# Fitting an antibody to a MerR regulator

This site asks a binder to cover small nonpolar patches while satisfying the hydroxyls and charges among them. It lies on an actinomycete MerR transcriptional regulator, and the binder is an antibody Fv, numbered sequentially along each chain.

Target: MAGHLQIGEVAERTGLSLRTIRYYGEVDLVSPSSRSEGGFRLYTEHDVERLQVVKRMKPLDFTLEEMREVLSVLDRLEAAGPADRADLLADLTRVRAEAEARRTRLRAKLDAAEAFLADLDRTLGA

Starting design: VH: QVQLVQSGAEVKKPGASVKVSCKASGYIFTDGDISWVRQAPGQGLEWMGVISGGGYPEYAQKLQGRVTMTTDTSTSTAYMELRSLRSDDTAVYYCARQDHKGFSVWGQGTTVTVSS VL: DIQMTQSPSSLSASVGDRVTITCRASEDIDKYLSWYQQKPGKAPKLLIYAADKLETGVPSRFSGSGSGTDFTLTISSLQPEDFATYYCQQYSSGDTFGQGTKLEIK

Folding the sequences together gives this model.
Amino acid sequence: MAGHLQIGEVAERTGLSLRTIRYYGEVDLVSPSSRSEGGFRLYTEHDVERLQVVKRMKPLDFTLEEMREVLSVLDRLEAAGPADRADLLADLTRVRAEAEARRTRLRAKLDAAEAFLADLDRTLGA
Amino acid sequence: QVQLVQSGAEVKKPGASVKVSCKASGYIFTDGDISWVRQAPGQGLEWMGVISGGGYPEYAQKLQGRVTMTTDTSTSTAYMELRSLRSDDTAVYYCARQDHKGFSVWGQGTTVTVSS
Amino acid sequence: DIQMTQSPSSLSASVGDRVTITCRASEDIDKYLSWYQQKPGKAPKLLIYAADKLETGVPSRFSGSGSGTDFTLTISSLQPEDFATYYCQQYSSGDTFGQGTKLEIK
Repeated sequence: MAGHLQIGEVAERTGLSLRTIRYYGEVDLVSPSSRSEGGFRLYTEHDVERLQVVKRMKPLDFTLEEMREVLSVLDRLEAAGPADRADLLADLTRVRAEAEARRTRLRAKLDAAEAFLADLDRTLGA
Repeated sequence: QVQLVQSGAEVKKPGASVKVSCKASGYIFTDGDISWVRQAPGQGLEWMGVISGGGYPEYAQKLQGRVTMTTDTSTSTAYMELRSLRSDDTAVYYCARQDHKGFSVWGQGTTVTVSS
Repeated sequence: DIQMTQSPSSLSASVGDRVTITCRASEDIDKYLSWYQQKPGKAPKLLIYAADKLETGVPSRFSGSGSGTDFTLTISSLQPEDFATYYCQQYSSGDTFGQGTKLEIK
């Protein structure tokens, strides 16, 4: 029981609906770590952290497959010995570069929106 | 401040289609699901379906084949299209944000009237 | 499909009364049940979630209880603004509403 959470507590911690949490398990994005004797999904603190990563990637338009790959790399890094670590860190570096590119696009859209709002404010104030 | 703002009232003839929009603001759109619920005059609430932040829809069995739910994350807008309209589809159509609380925030409703 | 049955279908009460509305699920939904208030011409408003948790901004005279299949919404001292229709909704598996309880002034 210690270190395991049922879906209701996971929902409270993440703000996600029960439906979304179940869906992520069904598509093997974030699967429950085990099941109780009654068949209830059991999650760990690690699983909650993985759901938080998914939540942060969704606004950047990462696909399900892209998110699955990132979670896989993060999981493998935790178990990695020195020989595998360099390749996994290179993979994360590519993910960072992609996230940076998406952040840059969002920033450009924000800047354009701010300029338009400034234009409107001048018209309304004039 | 979390808000859902829906498109305006529609009057349709039987056999037509209607597409209702639901624009979200005040939260990260992908953090919650958008459910659609309708209410016929004088009747209770009827769940129609849900679309998750990843574009994954699930529909009420009664409406399967007639309804399509989509999202546009770039505009934080959910859409519900109901096809082959019948007079008993006359209702107020609500969108609602579904999260860990159930339906935490509701749109103002869109009246769809189907009459010949 | 999980069926949700509310009781009573309608209720007459006076300001200051204690009001109890019940909701029964056709199968165990743990505590994944919410209560909504709807006034004529308005969208429903969330009152209670997870069976007993009060939503922000909802007066403390509202309370919820129950788990499994039997759930209760209680208004401890009815106010004029509480006359409305109340719905329960399960979100354990799918999303199903009760048929509603109309609360009217006596």

The structures and binding outcomes here are all predictions, with no affinity measurement behind them. Each variant is built on, and compared with, the best design so far, called the reference.

## Around the target's Ser17 and Leu18

The variant with heavy D33L and Q98D is predicted to bind far worse. Heavy Asp33 hydrogen-bonds to target Ser17 and Thr20, which leucine cannot do, while heavy Gln98 only grazes Ser17 and Arg19. The variant has no reliable pose, and either replacement could be responsible.

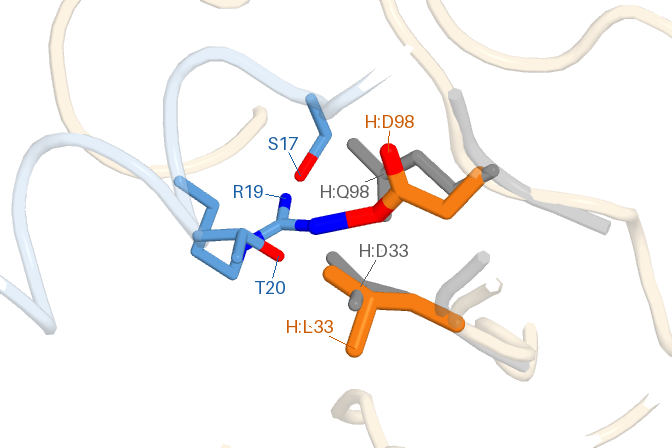
Heavy D33L and Q98D near target Ser17, Arg19 and Thr20, with old side chains gray, new ones orange and target residues blue. The close-ups each come from a single predicted structure, whose polar contacts are dashed; a bond that most other predictions lack is treated as absent in the text.

Light Y32L is classed as strongly affinity-reducing in the prediction. Light Tyr32 lies against target Gly8 and Leu18 and hydrogen-bonds to the Gly8 backbone. With leucine, no dependable pose emerges, suggesting that the ring, its hydroxyl or both help seat the antibody.

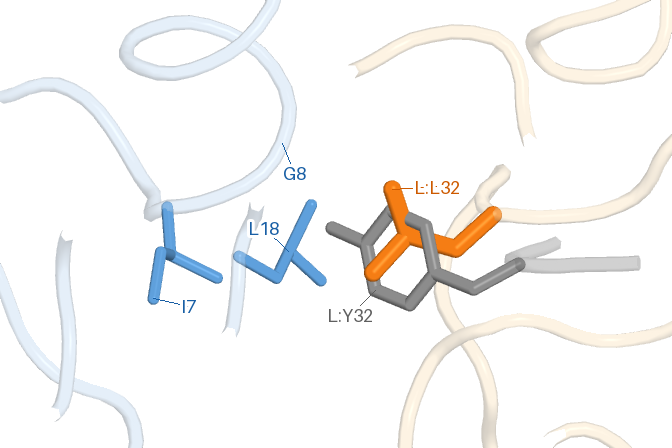
Light Y32L beside target Ile7, Gly8 and Leu18.

## The target's Arg19 and Lys58

Predicted binding with heavy S52M improves. Serine scarcely reaches target Arg19 and Thr20, whereas methionine packs against Arg19 and Tyr23, and heavy Trp47 now meets Arg19 too. A long, flexible side chain plausibly covers the arginine's hydrocarbon stem and the neighbouring ring. This variant becomes the reference.

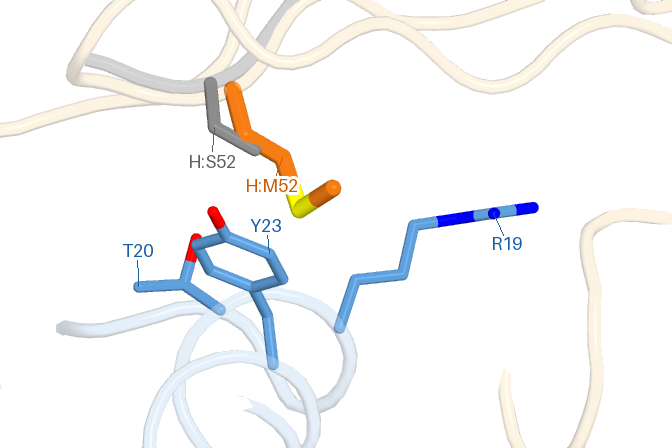
Heavy S52M with target Arg19, Thr20 and Tyr23.

The variant carrying heavy G54Y and light Y91L performs worse than the reference in the model. Where glycine barely met target Lys58, heavy Tyr54 packs against Lys58, Thr63, Leu64 and Met67 and hydrogen-bonds to the Phe62 backbone. Light Leu91, however, largely gives up the tyrosine's packing on target Leu18. That loss may outweigh the gains, but the two effects cannot be separated.

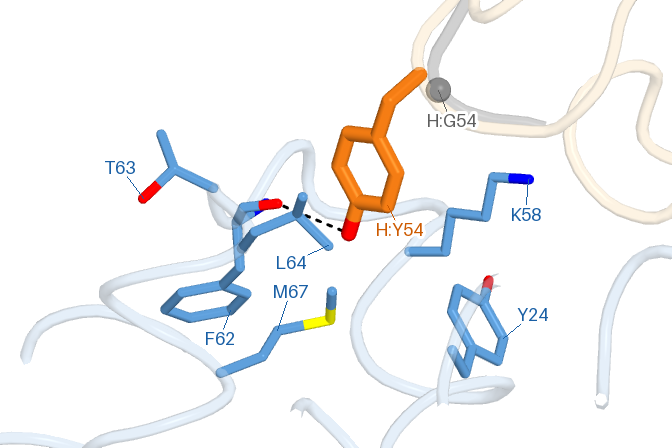
Heavy G54Y among target Tyr24, Lys58, Phe62, Thr63, Leu64 and Met67.

With heavy G54E in place, the target is expected to be engaged about as well as before. Unlike glycine, glutamate forms a salt bridge with target Lys58, and it packs against and hydrogen-bonds to Tyr24. Perhaps the cost of stripping water from the carboxylate cancels the benefit. Gly54 stays.

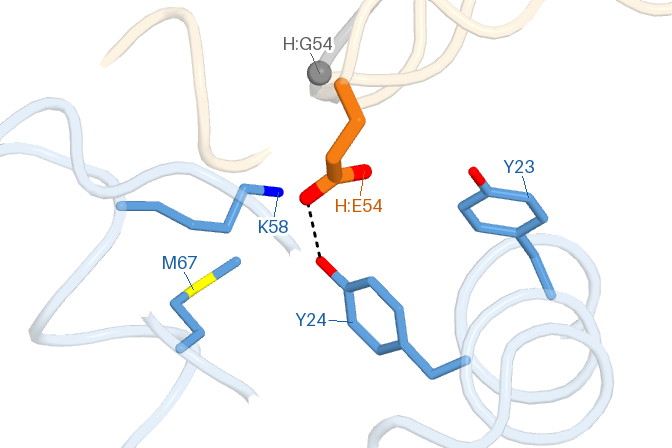
Heavy G54E near target Tyr23, Tyr24, Lys58 and Met67.

If light D95W is introduced, binding is predicted to weaken. A salt bridge to target Arg19 gives way to packing, and heavy Trp47 and Val50 lose contact with that arginine. New contacts from heavy Glu58 to Arg19 and heavy Gln98 to Ser17 evidently do not compensate. Arg19 seems to prefer a countercharge here.

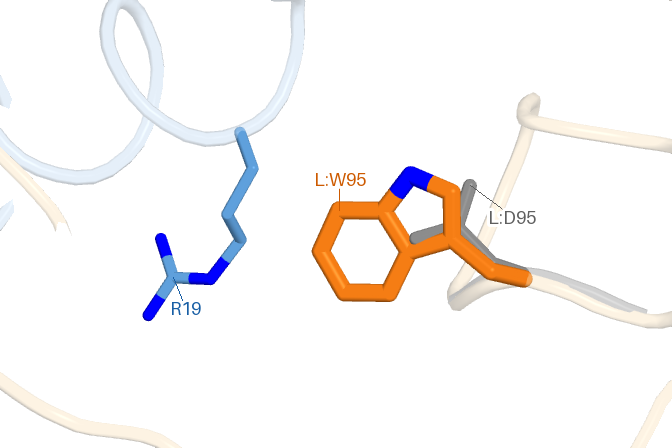
Light D95W beside target Arg19.

## The target's first helix

The variant with light Y32F and Y91I probably binds worse, by the model's estimate. Light Phe32 packs on target Ile7, Gly8 and Leu18 but lacks the hydroxyl that bonded to the Gly8 backbone. Light Ile91 only brushes Leu18, where tyrosine packed, and Arg22. Either loss could explain the decline.

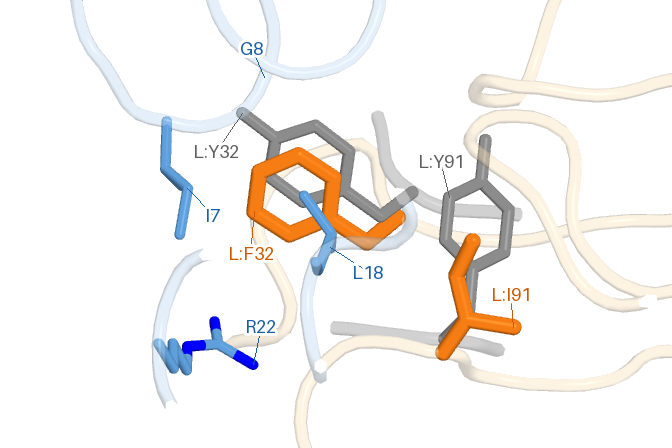
Light Y32F and Y91I with target Ile7, Gly8, Leu18 and Arg22.

Heavy H100F with light Y49R is classed as affinity-neutral in the prediction. Heavy Phe100 covers target Ala11, Glu12 and Gly15 just as histidine does. Light Arg49 turns a marginal contact with Glu12 into a salt bridge, possibly a redundant one, since light Lys53 already pairs with that glutamate. Neither replacement is kept.

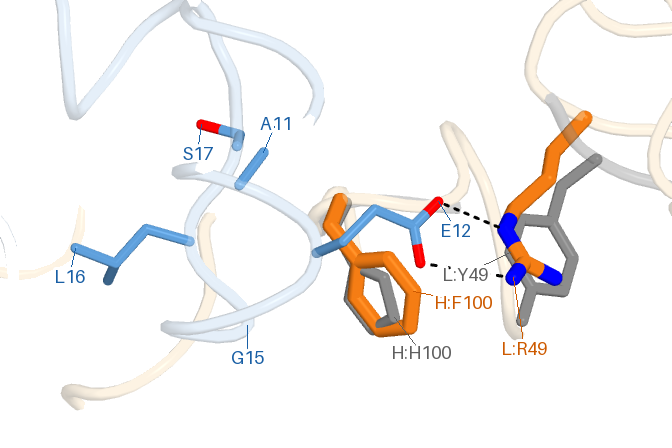
Heavy H100F and light Y49R near target Ala11, Glu12, Gly15, Leu16 and Ser17.

## Within and behind the binding loops

Modelled binding with heavy G32S and M52S worsens sharply. Returning to serine at heavy 52 removes the packing on target Arg19 and Tyr23, which probably accounts for part of the drop. Heavy 32 makes no steady target contact as glycine or serine, so any contribution from it is likely indirect.

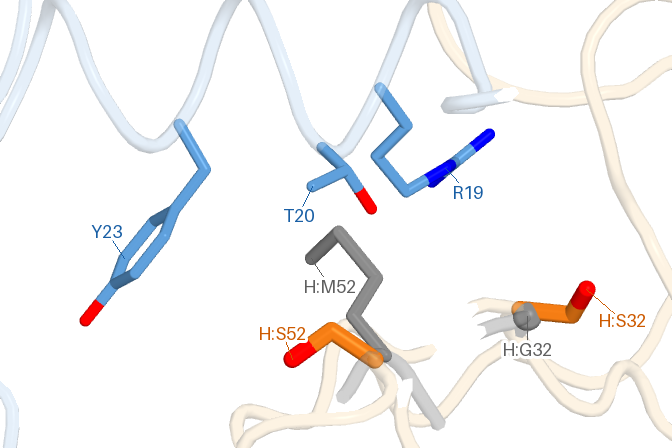
Heavy M52S and G32S, shown with target Arg19, Thr20 and Tyr23.

The variant with heavy G32A and F103L is predicted to outperform the reference. Neither position holds a steady target contact before or after, although heavy Asp31 regains its packing on target Lys55. The contacts explain little, and a subtle change in loop support is only a guess. Both replacements enter the reference.

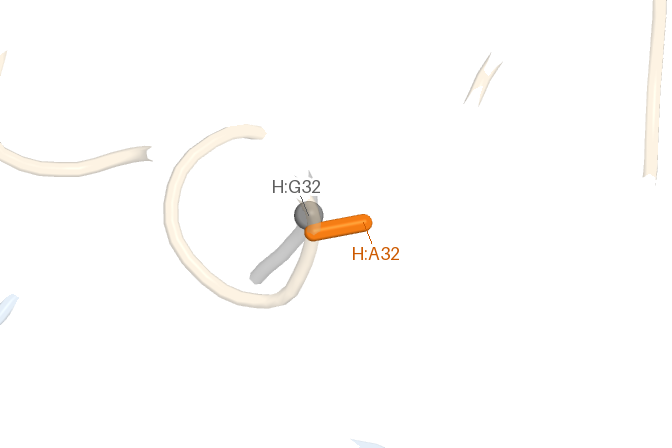
Heavy G32A, with no target residue close enough to draw.

With light S93G in place, predicted engagement matches that of the reference. Serine and glycine both just skim target Arg22, so the hydroxyl appears dispensable. Heavy Glu58 also comes near the like-charged target Glu26, without a clear net penalty. Ser93 stays.

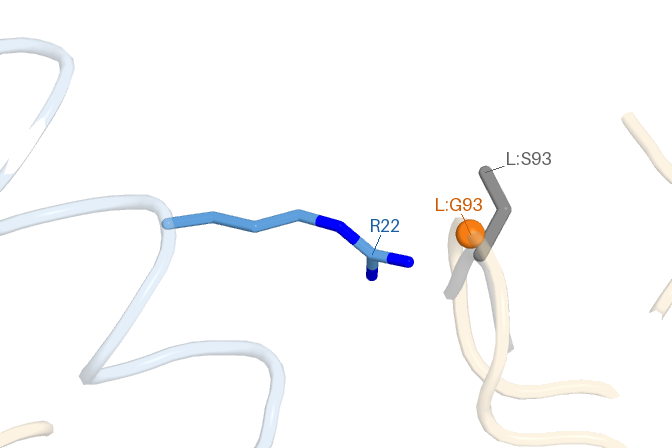
Light S93G beside target Arg22.

If heavy D33M and light Y91W are introduced, binding is expected to weaken greatly. Methionine cannot reproduce the aspartate's hydrogen bonds to target Ser17 and Thr20, and tryptophan may be too bulky where tyrosine meets Leu18. With no trustworthy pose, both explanations remain inferences.

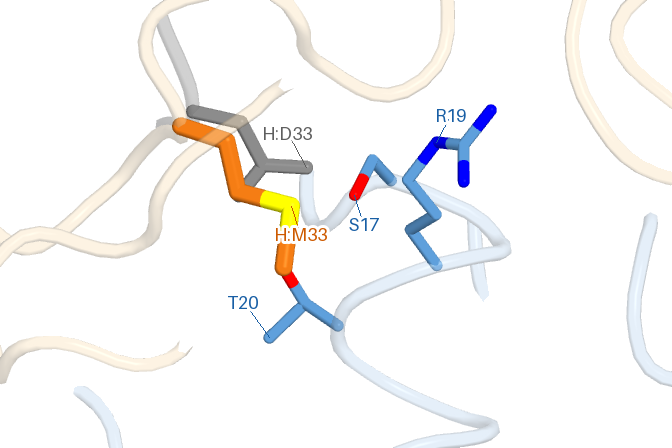
Heavy D33M near target Ser17, Arg19 and Thr20.

The variant with heavy D99Y and light Y91V is predicted to bind far worse. Heavy 99 barely reaches target Gly15, Leu16 and Ser17 in either form. Light Val91 gains a backbone hydrogen bond to Arg22 but loses the Leu18 packing. Elsewhere, light Asp30 meets target Phe40 while heavy Ile28 leaves Pro59, hinting that the whole antibody shifts.

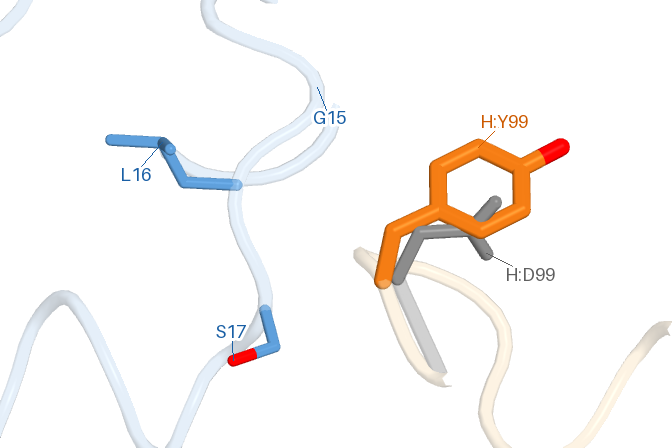
Heavy D99Y near target Gly15, Leu16 and Ser17.

## Charged positions on both chains

Heavy G55D with E58D is classed as affinity-enhancing in the prediction. Heavy Asp55 forms a salt bridge with target Lys58 where glycine had no steady contact, and the heavy Gly53 backbone gains a hydrogen bond to that lysine. The shorter heavy Asp58 keeps its bridge to target Arg19 but sheds the glutamate's packing. The new Lys58 contacts are a plausible cause, though neither replacement is tested alone. Both enter the reference.

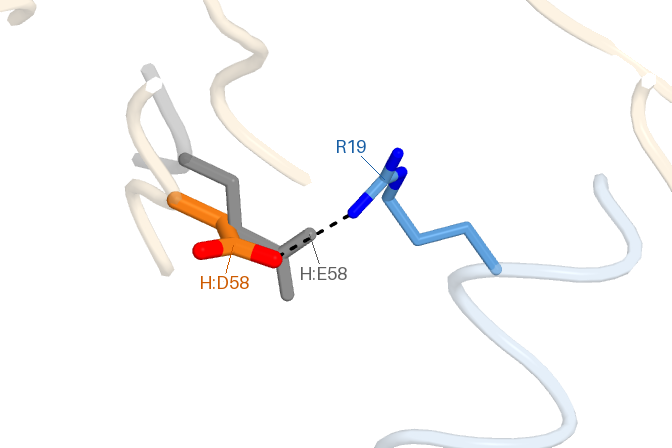
Heavy E58D beside target Arg19.

Predicted binding with light Y49L and K53Q holds. Light Tyr49's faint contact with target Glu12 and light Lys53's salt bridge to it both disappear, suggesting that pairing with this glutamate contributes little. The reference is unchanged.

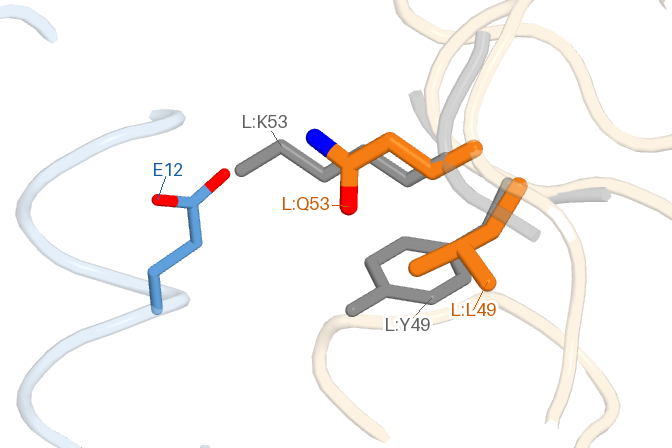
Light K53Q and Y49L near target Glu12.

The light D30S variant performs on par with the reference in the model. Aspartate only grazes target Gln6, and serine makes no steady contact, so there seems little to lose. Asp30 stays.

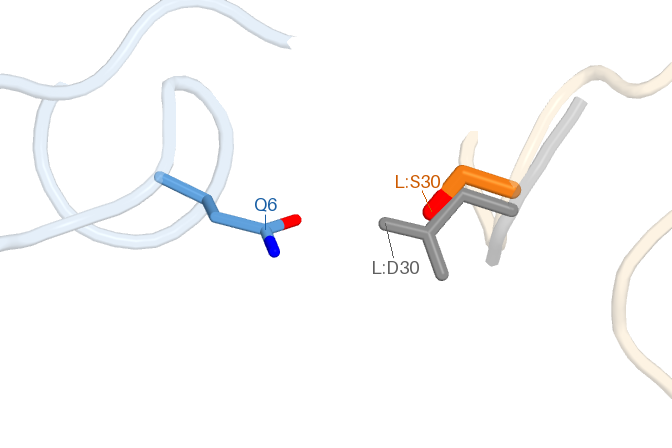
Light D30S near target Gln6.

## What this target wants

The best design carries heavy G32A, S52M, G55D, E58D and F103L. It has a confidently modelled interface and is predicted to bind far better than the starting design.

Final design: VH: QVQLVQSGAEVKKPGASVKVSCKASGYIFTDADISWVRQAPGQGLEWMGVIMGGDYPDYAQKLQGRVTMTTDTSTSTAYMELRSLRSDDTAVYYCARQDHKGLSVWGQGTTVTVSS VL: DIQMTQSPSSLSASVGDRVTITCRASEDIDKYLSWYQQKPGKAPKLLIYAADKLETGVPSRFSGSGSGTDFTLTISSLQPEDFATYYCQQYSSGDTFGQGTKLEIK

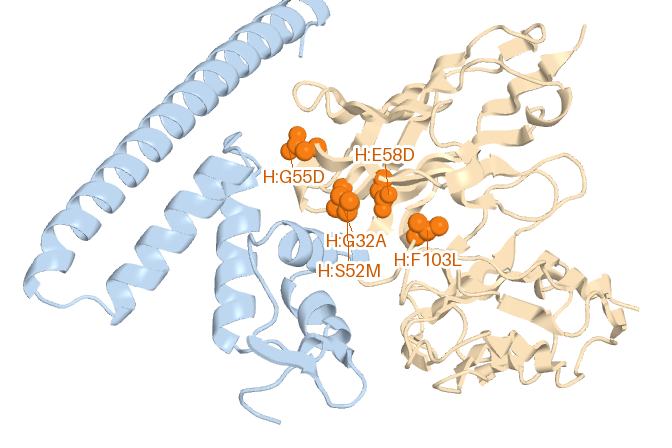
The final complex, with the target pale blue, the binder pale orange and side chains that differ from the start as orange spheres.

The predictions favor surrounding target Arg19 with both charge and packing: acids at light 95 and heavy 58, and methionine at heavy 52, which also reaches Tyr23. They favor an aspartate at heavy 55 for target Lys58, whereas a salt bridge from heavy 54 brings no net gain. Heavy Ala32 and Leu103 are favored as a pair, without steady target contact.

They also favor keeping light Tyr32 against target Gly8 and Leu18, light Tyr91 against Leu18, and heavy Asp33 for the hydroxyls of Ser17 and Thr20. Every variant altering heavy 33 or light 91 fares worse, though each carries a second replacement. Light 30, 49, 53 and 93 appear more tolerant.

Avoid trading the acids at heavy 33 and light 95 for hydrophobic side chains, or the light 32 and 91 tyrosines for aliphatic ones, and do not assume that an extra contact means stronger predicted binding.